# Mutating an antibody against a DUF3077 domain-containing protein

The target is a DUF3077 domain-containing protein: MTEKDTAAADADNEQQRLADLAEIGDVDLSQYAPGTFGCHEAMHTASIMLDMTDDQLLQHPAILSNPDFYRLAGEVHEALFALYQAIGEKHLVD

The starting antibody Fv, numbered sequentially along each chain: VH: EVQLVESGGGLVQPGGSLRLSCAASGFTSSSSVWHWVRQSPGKGLEWVARIGTRLGDTRYADSVKGRFTISADTSKNTAYLQMNSLRAEDTAIYYCSRPRPPVRRAMSYWGQGTLVTVSS VL: DIQMTQSPILLSASVGDRVTITCRASQDVNKYLAWYQQRTNGSPRLLIYSSSRLYSGVPSRFSGSRSGTDFTLTISSLQPEDIADYYCQQNNLFPFTFGAGTKVEIK

Folding the sequences together gives this model.
Amino acid sequence: MTEKDTAAADADNEQQRLADLAEIGDVDLSQYAPGTFGCHEAMHTASIMLDMTDDQLLQHPAILSNPDFYRLAGEVHEALFALYQAIGEKHLVD
Amino acid sequence: EVQLVESGGGLVQPGGSLRLSCAASGFTSSSSVWHWVRQSPGKGLEWVARIGTRLGDTRYADSVKGRFTISADTSKNTAYLQMNSLRAEDTAIYYCSRPRPPVRRAMSYWGQGTLVTVSS
Amino acid sequence: DIQMTQSPILLSASVGDRVTITCRASQDVNKYLAWYQQRTNGSPRLLIYSSSRLYSGVPSRFSGSRSGTDFTLTISSLQPEDIADYYCQQNNLFPFTFGAGTKVEIK
């Protein structure tokens, strides 16, 4: 991907994020900031999804038997792992 | 049979550079994570760096950020640790390690280690 | 960084004894804790992952357990070949961190 393609994708992603934020309505966002129980829920949810990807998708015969499926499942796992780290870095700061 | 063999260690002066290599057999590079871990009498076992080759994500210990670079050459089934601006506290045995599925976080395989000595 | 406090530093026991090594994390690490064995002049060897999962090829006398941020490695019947240093490692969040180690020796 070129630098221009990446910038366009980031702008599209930001627009979608703002649209999704508008859709959640009357939510007190301060209760979901890093260090709160709401942020803990997000981190925990990510760990559940990681464990399911590990135990279900990456061990599934249909995924294992197809190189393209296995590659994509591995990328999903790596992306979830990076998300888990990013949340934890903010949430569990001393 | 899976084997990891580190090389490239040696004696170097402070401020110098070294490049460590880790050659793997029995792995495919497309399915793998690589770690470097070092061990010294003063600090014990210390995780140094990780690369996930699927997305190219790299992570470093704070003590080495900006000085060390982890990389992998998937065609050679080899990982590297480029170490620049070396300090006395970098003196350690450097291990290459990798998870083996279904283990994905812990280090399943370890090489024999390569000694790096940073001394005037 | 997450500190791993390991105890005891030195453990002497007889062949056949039940041996327990503990490791406490300074904050929650979920189940993401591993145990390693390192014999003199050897590389670390994975024993337990995800706090309680026995790694392939490891004798069943080794087991791991978790209670909150407290983790335990148990050797149900100590054997002469178990003379080694033992380390815990949290692999929840980067940087992954190790305990200082427990030296196990036989009387």
């Amino acid at each position: 991907m070129t630098e221009k393609d990446t910038a366009a994708a980031d702008a599209d992603n930001e627009q979608q994020r703002l649209a999704d934020l508008a859709e959640i309505g009357d939510v007190d966002l301060s209760q979901y900031a890093p260090g709160t129980f709401g942020c803990h829920e997000a981190m925990h949810t990510a760990s559940i999804m990681l464990d399911m990807t590990d135990d279900q998708l990456l061990q599934h015969p249909a995924i294992l038997s197809n190189p393209d499926f296995y590659r994509l499942a591995g990328e999903v796992h790596e992306a979830l792992f990076a998300l888990y780290q990013a949340i934890g870095e903010k949430h569990l700061v001393d | 049979e899976v084997q990891l063999v580190e090389s490239g260690g040696g004696l170097v002066q402070p401020g110098g550079s070294l490049r460590l290599s880790c050659a793997a057999s029995g792995f495919t590079s497309s399915s793998s994570v690589w770690h470097w871990v070092r061990q010294s009498p003063g600090k014990g076992l210390e995780w140094v760096a990780r690369i996930g080759t699927r997305l190219g994500d790299t992570r470093y210990a704070d003590s080495v950020k900006g000085r060390f670079t982890i990389s992998a050459d998937t065609s050679k089934n080899t990982a590297y640790l480029q170490m620049n601006s070396l300090r006395a506290e970098d003196t350690a045995i450097y291990y290459c390690s990798r998870p083996r599925p279904p283990v994905r976080r812990a280090m399943s395989y370890w090489g024999q280690g390569t000694l790096v000595t940073v001394s005037s | 960084d997450i500190q791993m406090t390991q105890s005891p530093i030195l453990l002497s026991a007889s062949v056949g004894d039940r041996v327990t090594i503990t490791c406490r994390a300074s904050q929650d690490v979920n189940k993401y804790l591993a145990w390693y064995q390192q014999r003199t002049n050897g590389s670390p060897r994975l024993l337990i992952y995800s706090s309680s999962r026995l790694y392939s090829g490891v004798p069943s006398r080794f087991s791991g357990s978790r209670s909150g941020t407290d983790f335990t490695l148990t050797i149900s019947s100590l054997q002469p070949e178990d003379i080694a240093d033992y380390y815990c490692q949290q692999n929840n969040l980067f940087p992954f961190t190790f305990g200082a180690g427990t030296k196990v020796e036989i009387k």

Every structure and outcome below is a computed prediction, and none has been verified by measurement.

## Step 1: Heavy Arg50 and Arg104, light Tyr32

We begin with heavy p.Arg50Ile/p.Arg104Asn and light p.Tyr32Trp. Heavy Arg50 rests on target Phe81, heavy Arg104 forms a salt bridge with target Asp54 while touching Leu58 and His77, and light Tyr32 hydrogen-bonds to target Asp51.

Think of this trio as a predicted downgrade to binding. The variant cannot be placed reliably on the target. Losing the salt bridge is one plausible cost, but any of the mutations could be responsible. The starting design remains the parent sequence.

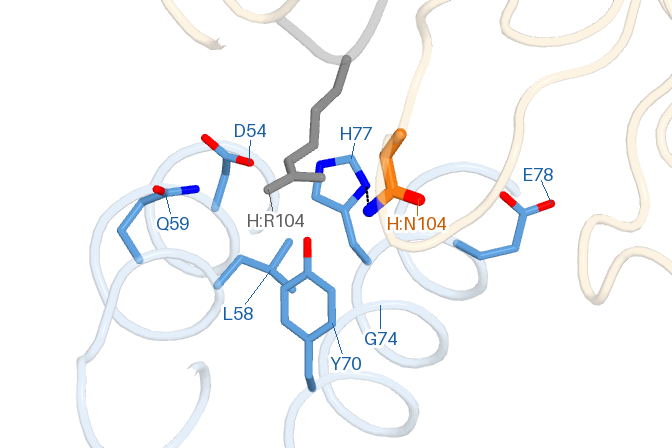
Heavy p.Arg104Asn, with the old side chain gray, the new one orange, and target residues including Asp54, Leu58 and His77 blue. Throughout, dashed lines are the polar contacts of just the one model drawn; the text counts only contacts that most of the models share.

## Step 2: Light Lys31, Leu93 and Phe96

Next is light p.Lys31Arg/p.Leu93Phe/p.Phe96Ile. Light Lys31 pairs with target Asp51, light Leu93 nestles among target Met43, Tyr84, Gln85, Gly88 and Leu92, and light Phe96 grazes target Phe81.

Following these mutations, the complex is predicted to be less stable. Its geometry is uncertain, so contacts cannot tell us why, though a rigid ring may fit poorly where leucine sat. The parent sequence stays.

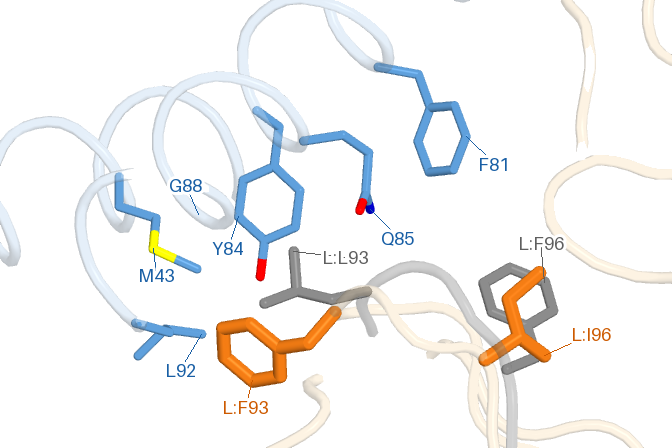
Light p.Leu93Phe/p.Phe96Ile near target Met43, Phe81, Tyr84 and Leu92.

## Step 3: Heavy Thr53 and Arg59, light Tyr32

This step combines heavy p.Thr53Ser/p.Arg59Thr with light p.Tyr32Trp. Heavy Thr53 skims target Glu78, heavy Arg59 touches target Gln85 and pairs with Glu89, and light Tyr32 bonds to target Asp51.

Modeling suggests that the binder loses affinity, again without a dependable pose, so nothing is kept. Threonine cannot replace arginine's charge, and tryptophan may be too bulky, but neither is tested alone.

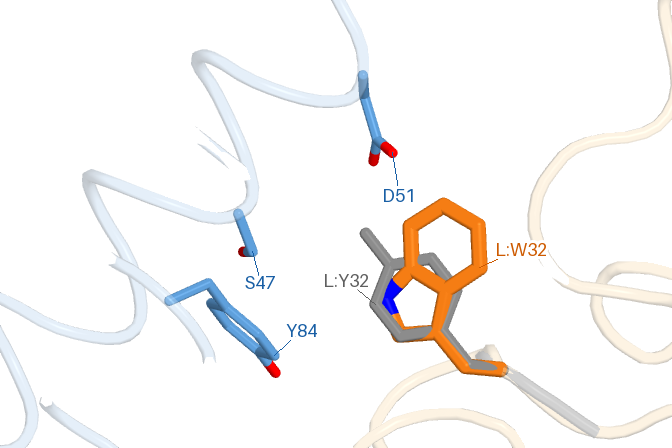
Light p.Tyr32Trp, laid onto the parent's pose, beside target Ser47, Asp51 and Tyr84.

## Step 4: Light Tyr32

Light p.Tyr32Phe removes just the hydroxyl from the residue that hydrogen-bonds to target Asp51.

The predicted interaction between the target and this variant is essentially unaffected. Phenylalanine only brushes target Ser47, Asp51 and Tyr84, which suggests that the hydrogen bond adds little in this pose. The parent sequence keeps tyrosine.

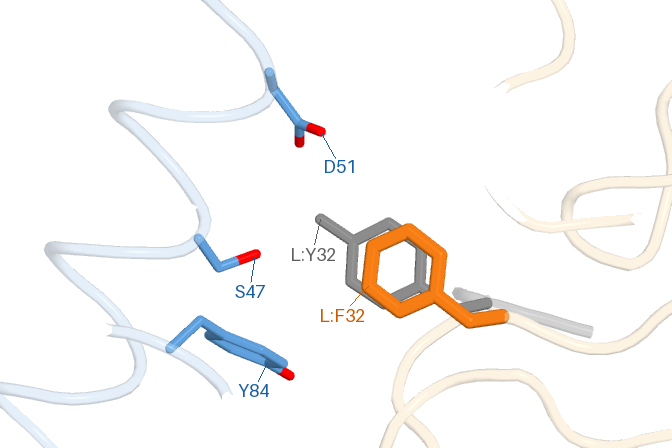
Light p.Tyr32Phe with target Ser47, Asp51 and Tyr84.

## Step 5: Heavy Arg50

Heavy p.Arg50Tyr replaces the CDR-H2 arginine lying against target Phe81.

The model's output for this mutation is improved binding. Tyrosine also lies against target Phe81, while heavy Arg59 slips off target Gln85. A neutral aromatic ring is probably a better neighbor for this hydrophobic spot than a charge that prefers water. The mutation joins the parent sequence.

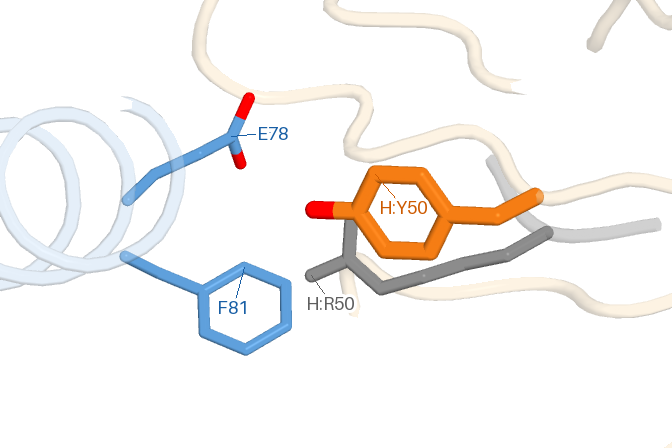
Heavy p.Arg50Tyr beside target Glu78 and Phe81.

## Step 6: Heavy Arg104 and Arg105, light Asn92

Now come heavy p.Arg104Ile/p.Arg105Ile and light p.Asn92Asp. Heavy Arg104 pairs with target Asp54 and touches His77, heavy Arg105 leans on target Phe81, and light Asn92 hydrogen-bonds to target Tyr84 and Gln85.

The combination seems to diminish predicted affinity sharply, and no trustworthy pose emerges. Removing two positive charges while adding a negative one likely suits this acidic surface poorly. The variant is dropped.

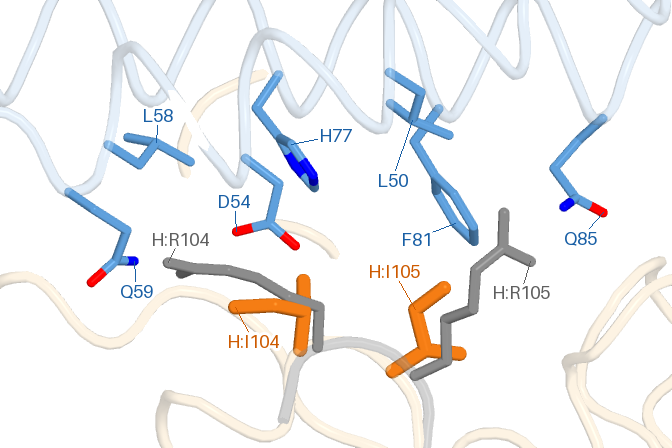
Heavy p.Arg104Ile/p.Arg105Ile, laid onto the parent's pose, near target Asp54, His77 and Phe81.

## Step 7: Heavy Arg54, light Phe94

Heavy p.Arg54His arrives with light p.Phe94Leu. Heavy Arg54 lies along target Gly74 and Glu75, with a backbone hydrogen bond to Glu78. Light Phe94 touches target Phe81 and Gln85, with a backbone bond to the latter.

Think of this pair as neutral for predicted binding. Both replacements preserve those contacts, plausibly because backbone bonds do not need a particular side chain. Neither is carried forward.

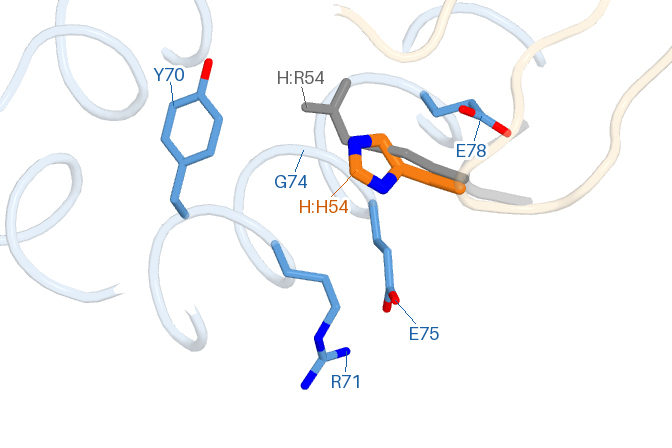
Heavy p.Arg54His alongside target Gly74, Glu75 and Glu78.

## Step 8: Heavy Val103

Heavy p.Val103Gly strips the side chain from a CDR-H3 residue that has no consistent contact with the target.

Following this mutation, the modeled complex is about equally stable. Glycine makes a backbone hydrogen bond to target Asp54, and heavy Arg54 gains a salt bridge to target Glu75, but heavy Leu55 loses its bond to target Glu78. Gains and losses may cancel. Valine stays.

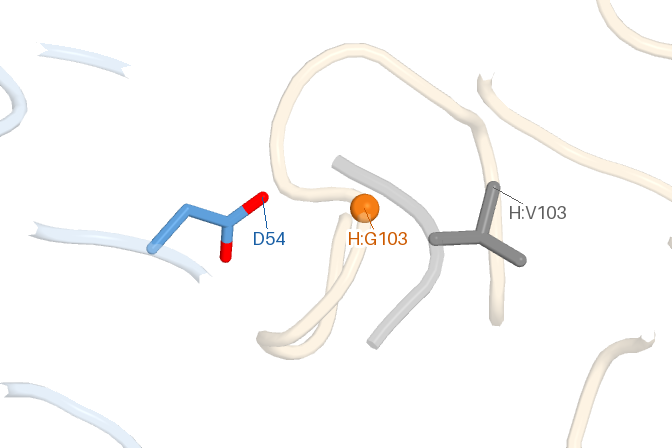
Heavy p.Val103Gly next to target Asp54.

## Step 9: Heavy Ser30 and Arg104, light Asn92

The mutations are heavy p.Ser30Tyr/p.Arg104His and light p.Asn92Leu. Heavy Ser30 has no regular partner, heavy Arg104 pairs with target Asp54, and light Asn92 bonds to target Tyr84 and Gln85.

Modeling suggests that the binder loses affinity, so the parent sequence stands. Heavy Tyr30 reaches target Tyr70, heavy His104 hydrogen-bonds to target Asp54 and Asp55, and light Leu92 meets target Met43 and Tyr84. These contacts may not repay the loss of the Asp54 salt bridge and the Gln85 bond.

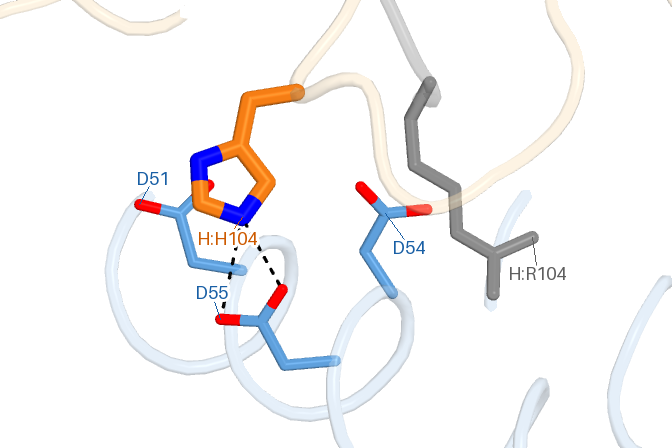
Heavy p.Arg104His near target Asp51, Asp54 and Asp55, with the old binder laid onto the new pose.

## Step 10: Heavy Tyr50

Heavy p.Tyr50Trp enlarges the ring resting on target Phe81.

The computed interaction with the target is largely unaffected. Tryptophan keeps that contact and heavy Arg59 pairs with target Glu89, but heavy Asp57 approaches the like-charged target Glu78. Either aromatic appears to serve, and tyrosine is retained.

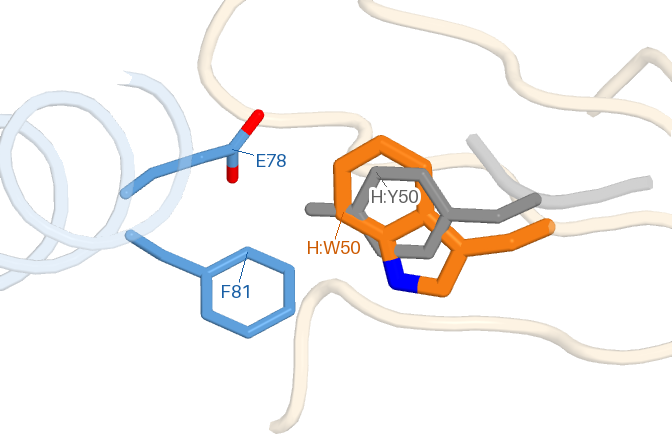
Heavy p.Tyr50Trp beside target Glu78 and Phe81.

## Step 11: Heavy Arg105, light Asn92

Here heavy p.Arg105Tyr accompanies light p.Asn92Asp. The arginine leans on target Phe81, and the asparagine bonds to target Tyr84 and Gln85.

For this pair, the model returns improved binding. Heavy Tyr105 keeps the Phe81 contact and hydrogen-bonds to target His77, while light Asp92 preserves asparagine's bonds. Heavy Arg54 and Arg59 gain salt bridges to target Glu78 and Glu89, respectively. A ring with a hydroxyl may suit this partly polar patch, though the two mutations' effects cannot be separated. Both enter the parent sequence.

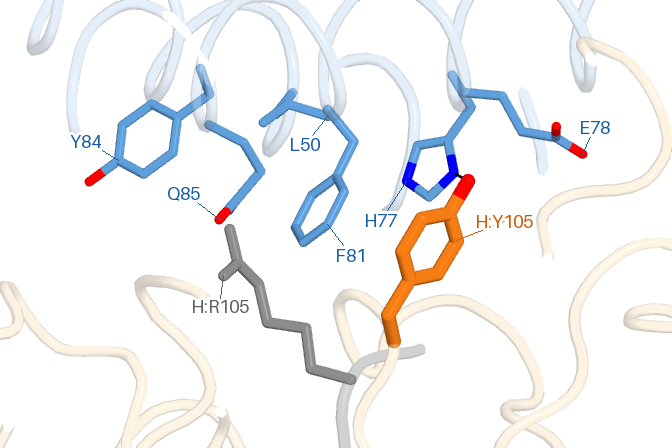
Heavy p.Arg105Tyr among target His77, Glu78, Phe81 and Tyr84.

## Step 12: Heavy Val33, light Tyr32

Next are heavy p.Val33Asp and light p.Tyr32Glu. Heavy Val33 grazes target Glu78, while light Tyr32 touches target Ser47 and bonds to Asp51.

The pair seems to diminish predicted affinity. Heavy Asp33 sits near target Glu78, light Glu32 sits near target Asp51, and the salt bridges gained in step 11 disappear. Repulsion between acids is the likely cause. Neither mutation is kept.

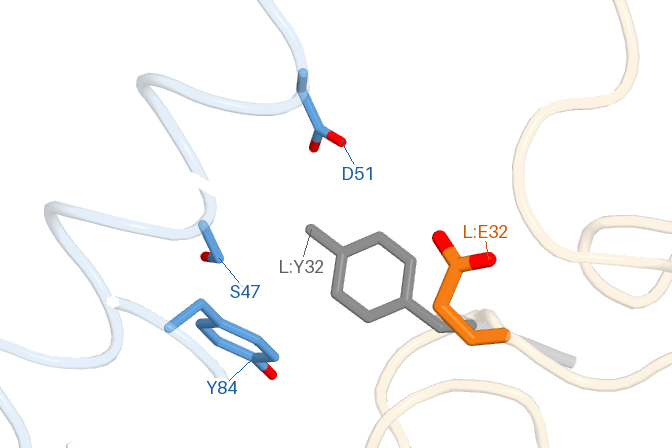
Light p.Tyr32Glu with target Ser47, Asp51 and Tyr84.

## Step 13: Heavy Gly52 and Pro101, light Asp92

This step joins heavy p.Gly52Ile/p.Pro101Phe to the reversion light p.Asp92Asn. Heavy Gly52 scarcely reaches target Glu78, heavy Pro101 touches target Leu58 and makes a backbone bond to Gln59, and light Asp92 bonds to target Tyr84 and Gln85.

Think of this set as a predicted upgrade to binding. The pose shifts, with heavy Ile52 covering target Glu78, Phe81 and Ala82, and heavy Phe101 settling among target Leu58, Tyr70, Gly74, His77 and Glu78. Heavy Ser31 and Ser32 gain bonds to target Glu78, and light Asn92 keeps the same partners. The larger hydrophobic side chains probably fill space against the helices, though no single mutation can take the credit. All three are adopted.

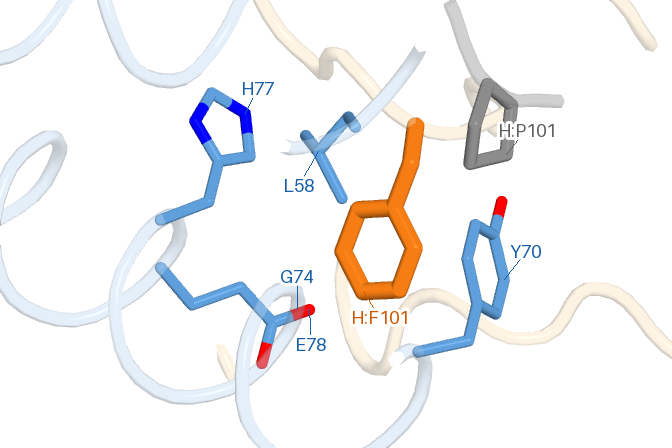
Heavy p.Pro101Phe among target Leu58, Tyr70 and His77, with the old binder laid onto the new pose.

## Step 14: Light Phe96

Light p.Phe96Tyr adds a hydroxyl to a ring that now presses on target Phe81 and Gln85.

Following this mutation, the complex is predicted to be far less stable. Tyrosine keeps only the Phe81 contact, heavy Tyr50 leaves target Gln85, and heavy Ile52 leaves target Phe81 and Ala82. The site may have no room or bonding partner for a hydroxyl. The parent sequence is unchanged.

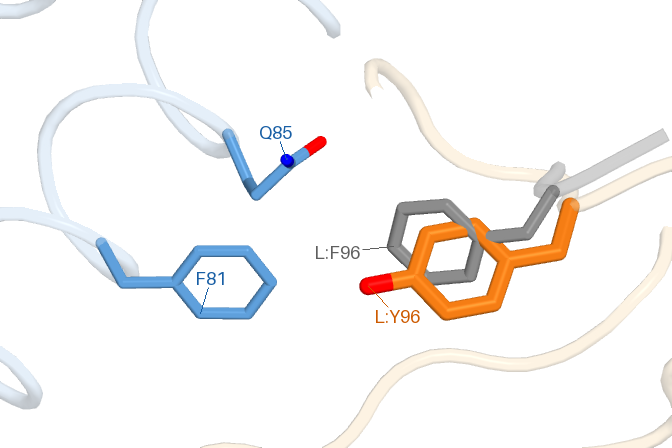
Light p.Phe96Tyr beside target Phe81 and Gln85.

## Step 15: Heavy Ser32, light Phe96

Heavy p.Ser32Ala is paired with light p.Phe96Met. The serine bonds to target Glu78 through both backbone and side chain, and the phenylalanine contacts target Phe81 and Gln85.

Modeling suggests that the binder loses affinity. Alanine retains only the backbone bond, methionine hardly reaches target Phe81, and heavy Tyr50 and Ile52 lose the same contacts as in step 14. The missing hydroxyl, the missing ring or both could be responsible. The pair is discarded.

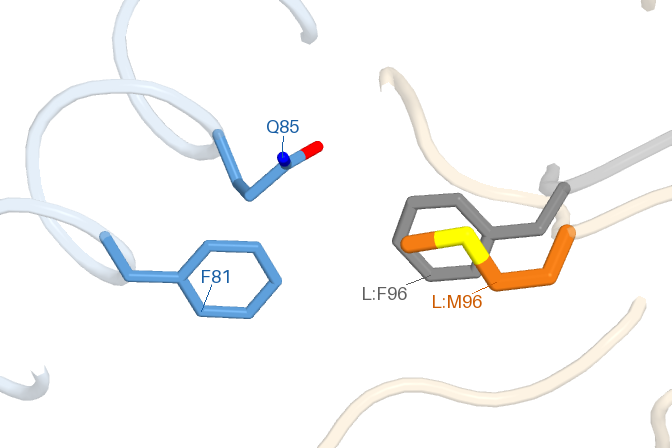
Light p.Phe96Met beside target Phe81 and Gln85.

## Step 16: Heavy Ser30, light Leu93

The mutations here are heavy p.Ser30Leu and light p.Leu93Tyr. Heavy Ser30 brushes target Tyr70, and light Leu93 sits against target Met43 and Tyr84.

The predicted interaction between the target and this variant suffers badly. Heavy Leu30 finds no lasting contact, light Tyr93 trades target Met43 for Leu92, and heavy Tyr50 and Ile52 again lose packing. With step 2, this hints that a ring fits poorly at light position 93, although neither step isolates it. The parent sequence stays.

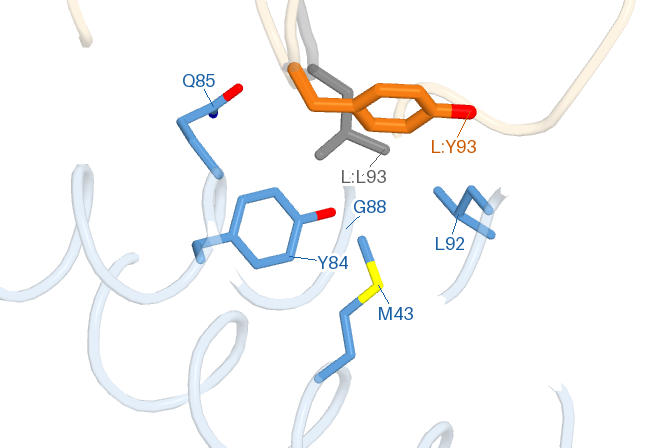
Light p.Leu93Tyr near target Met43, Tyr84 and Leu92.

## Step 17: Heavy Val103

Heavy p.Val103Ala trims a residue that, in the current pose, lies on target His77 and Phe81 and makes a backbone bond to His77.

The model's output is impaired binding, so valine is retained. Alanine merely skims target His77 and Glu78, and heavy Phe101 loses its hold on both. Glycine was tolerated here in step 8, so valine probably matters only once the pose brings it against the target.

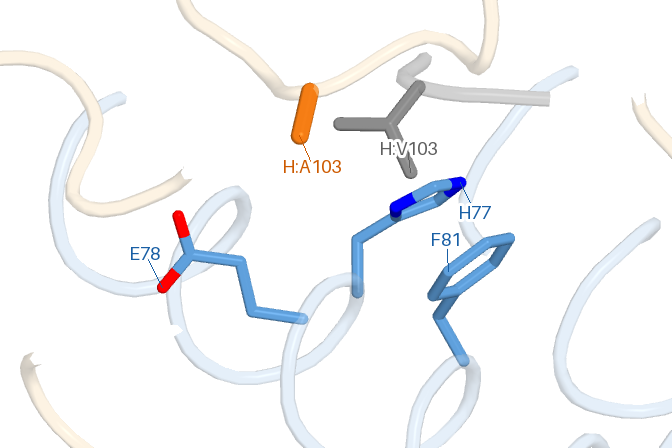
Heavy p.Val103Ala with target His77, Glu78 and Phe81.

## The resulting design

The best design carries heavy p.Arg50Tyr/p.Gly52Ile/p.Pro101Phe/p.Arg105Tyr with the original light chain. It has a confidently modeled interface and is predicted to bind far better than the starting antibody.

Its sequence: VH: EVQLVESGGGLVQPGGSLRLSCAASGFTSSSSVWHWVRQSPGKGLEWVAYIITRLGDTRYADSVKGRFTISADTSKNTAYLQMNSLRAEDTAIYYCSRPRFPVRYAMSYWGQGTLVTVSS VL: DIQMTQSPILLSASVGDRVTITCRASQDVNKYLAWYQQRTNGSPRLLIYSSSRLYSGVPSRFSGSRSGTDFTLTISSLQPEDIADYYCQQNNLFPFTFGAGTKVEIK

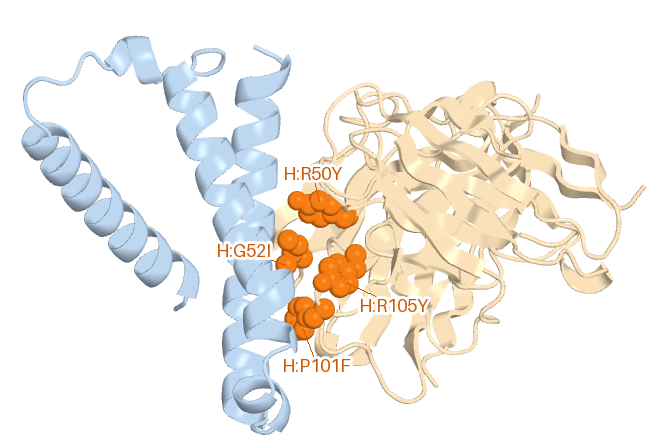
The final complex, with the target pale blue, the binder pale orange, and side chains that differ from the start as orange spheres.

## What this target wants

The predictions favor a hydrophobic center against the target's helices. Around target Phe81, that means an aromatic at heavy 50, branched side chains at heavy 52 and 103, and phenylalanine at light 96. Nearby, heavy Phe101 spans target Leu58, Tyr70 and His77, while light Leu93 covers target Met43 and Tyr84.

Around that center, they favor positive charges and hydrogen-bond donors facing the target's acids. In the final model, heavy Arg104 pairs with target Asp51 and Asp54, heavy Arg54 with target Glu78, heavy Arg59 and Lys65 with target Glu89, and light Lys31 with target Asp55. Heavy Tyr105 now bonds to target Asp55 too, heavy Ser31 and Ser32 to target Glu78, and light Asn92 to target Tyr84 and Gln85.

The clearest things to avoid, each predicted from a single mutation, are adding a hydroxyl to light Phe96 and shrinking heavy Val103 once it meets the target. Less certainly, since the mutations come in groups, the predictions disfavor replacing heavy Arg104, putting a ring at light 93 or tryptophan at light 32, and placing new acids beside target Asp51 or Glu78.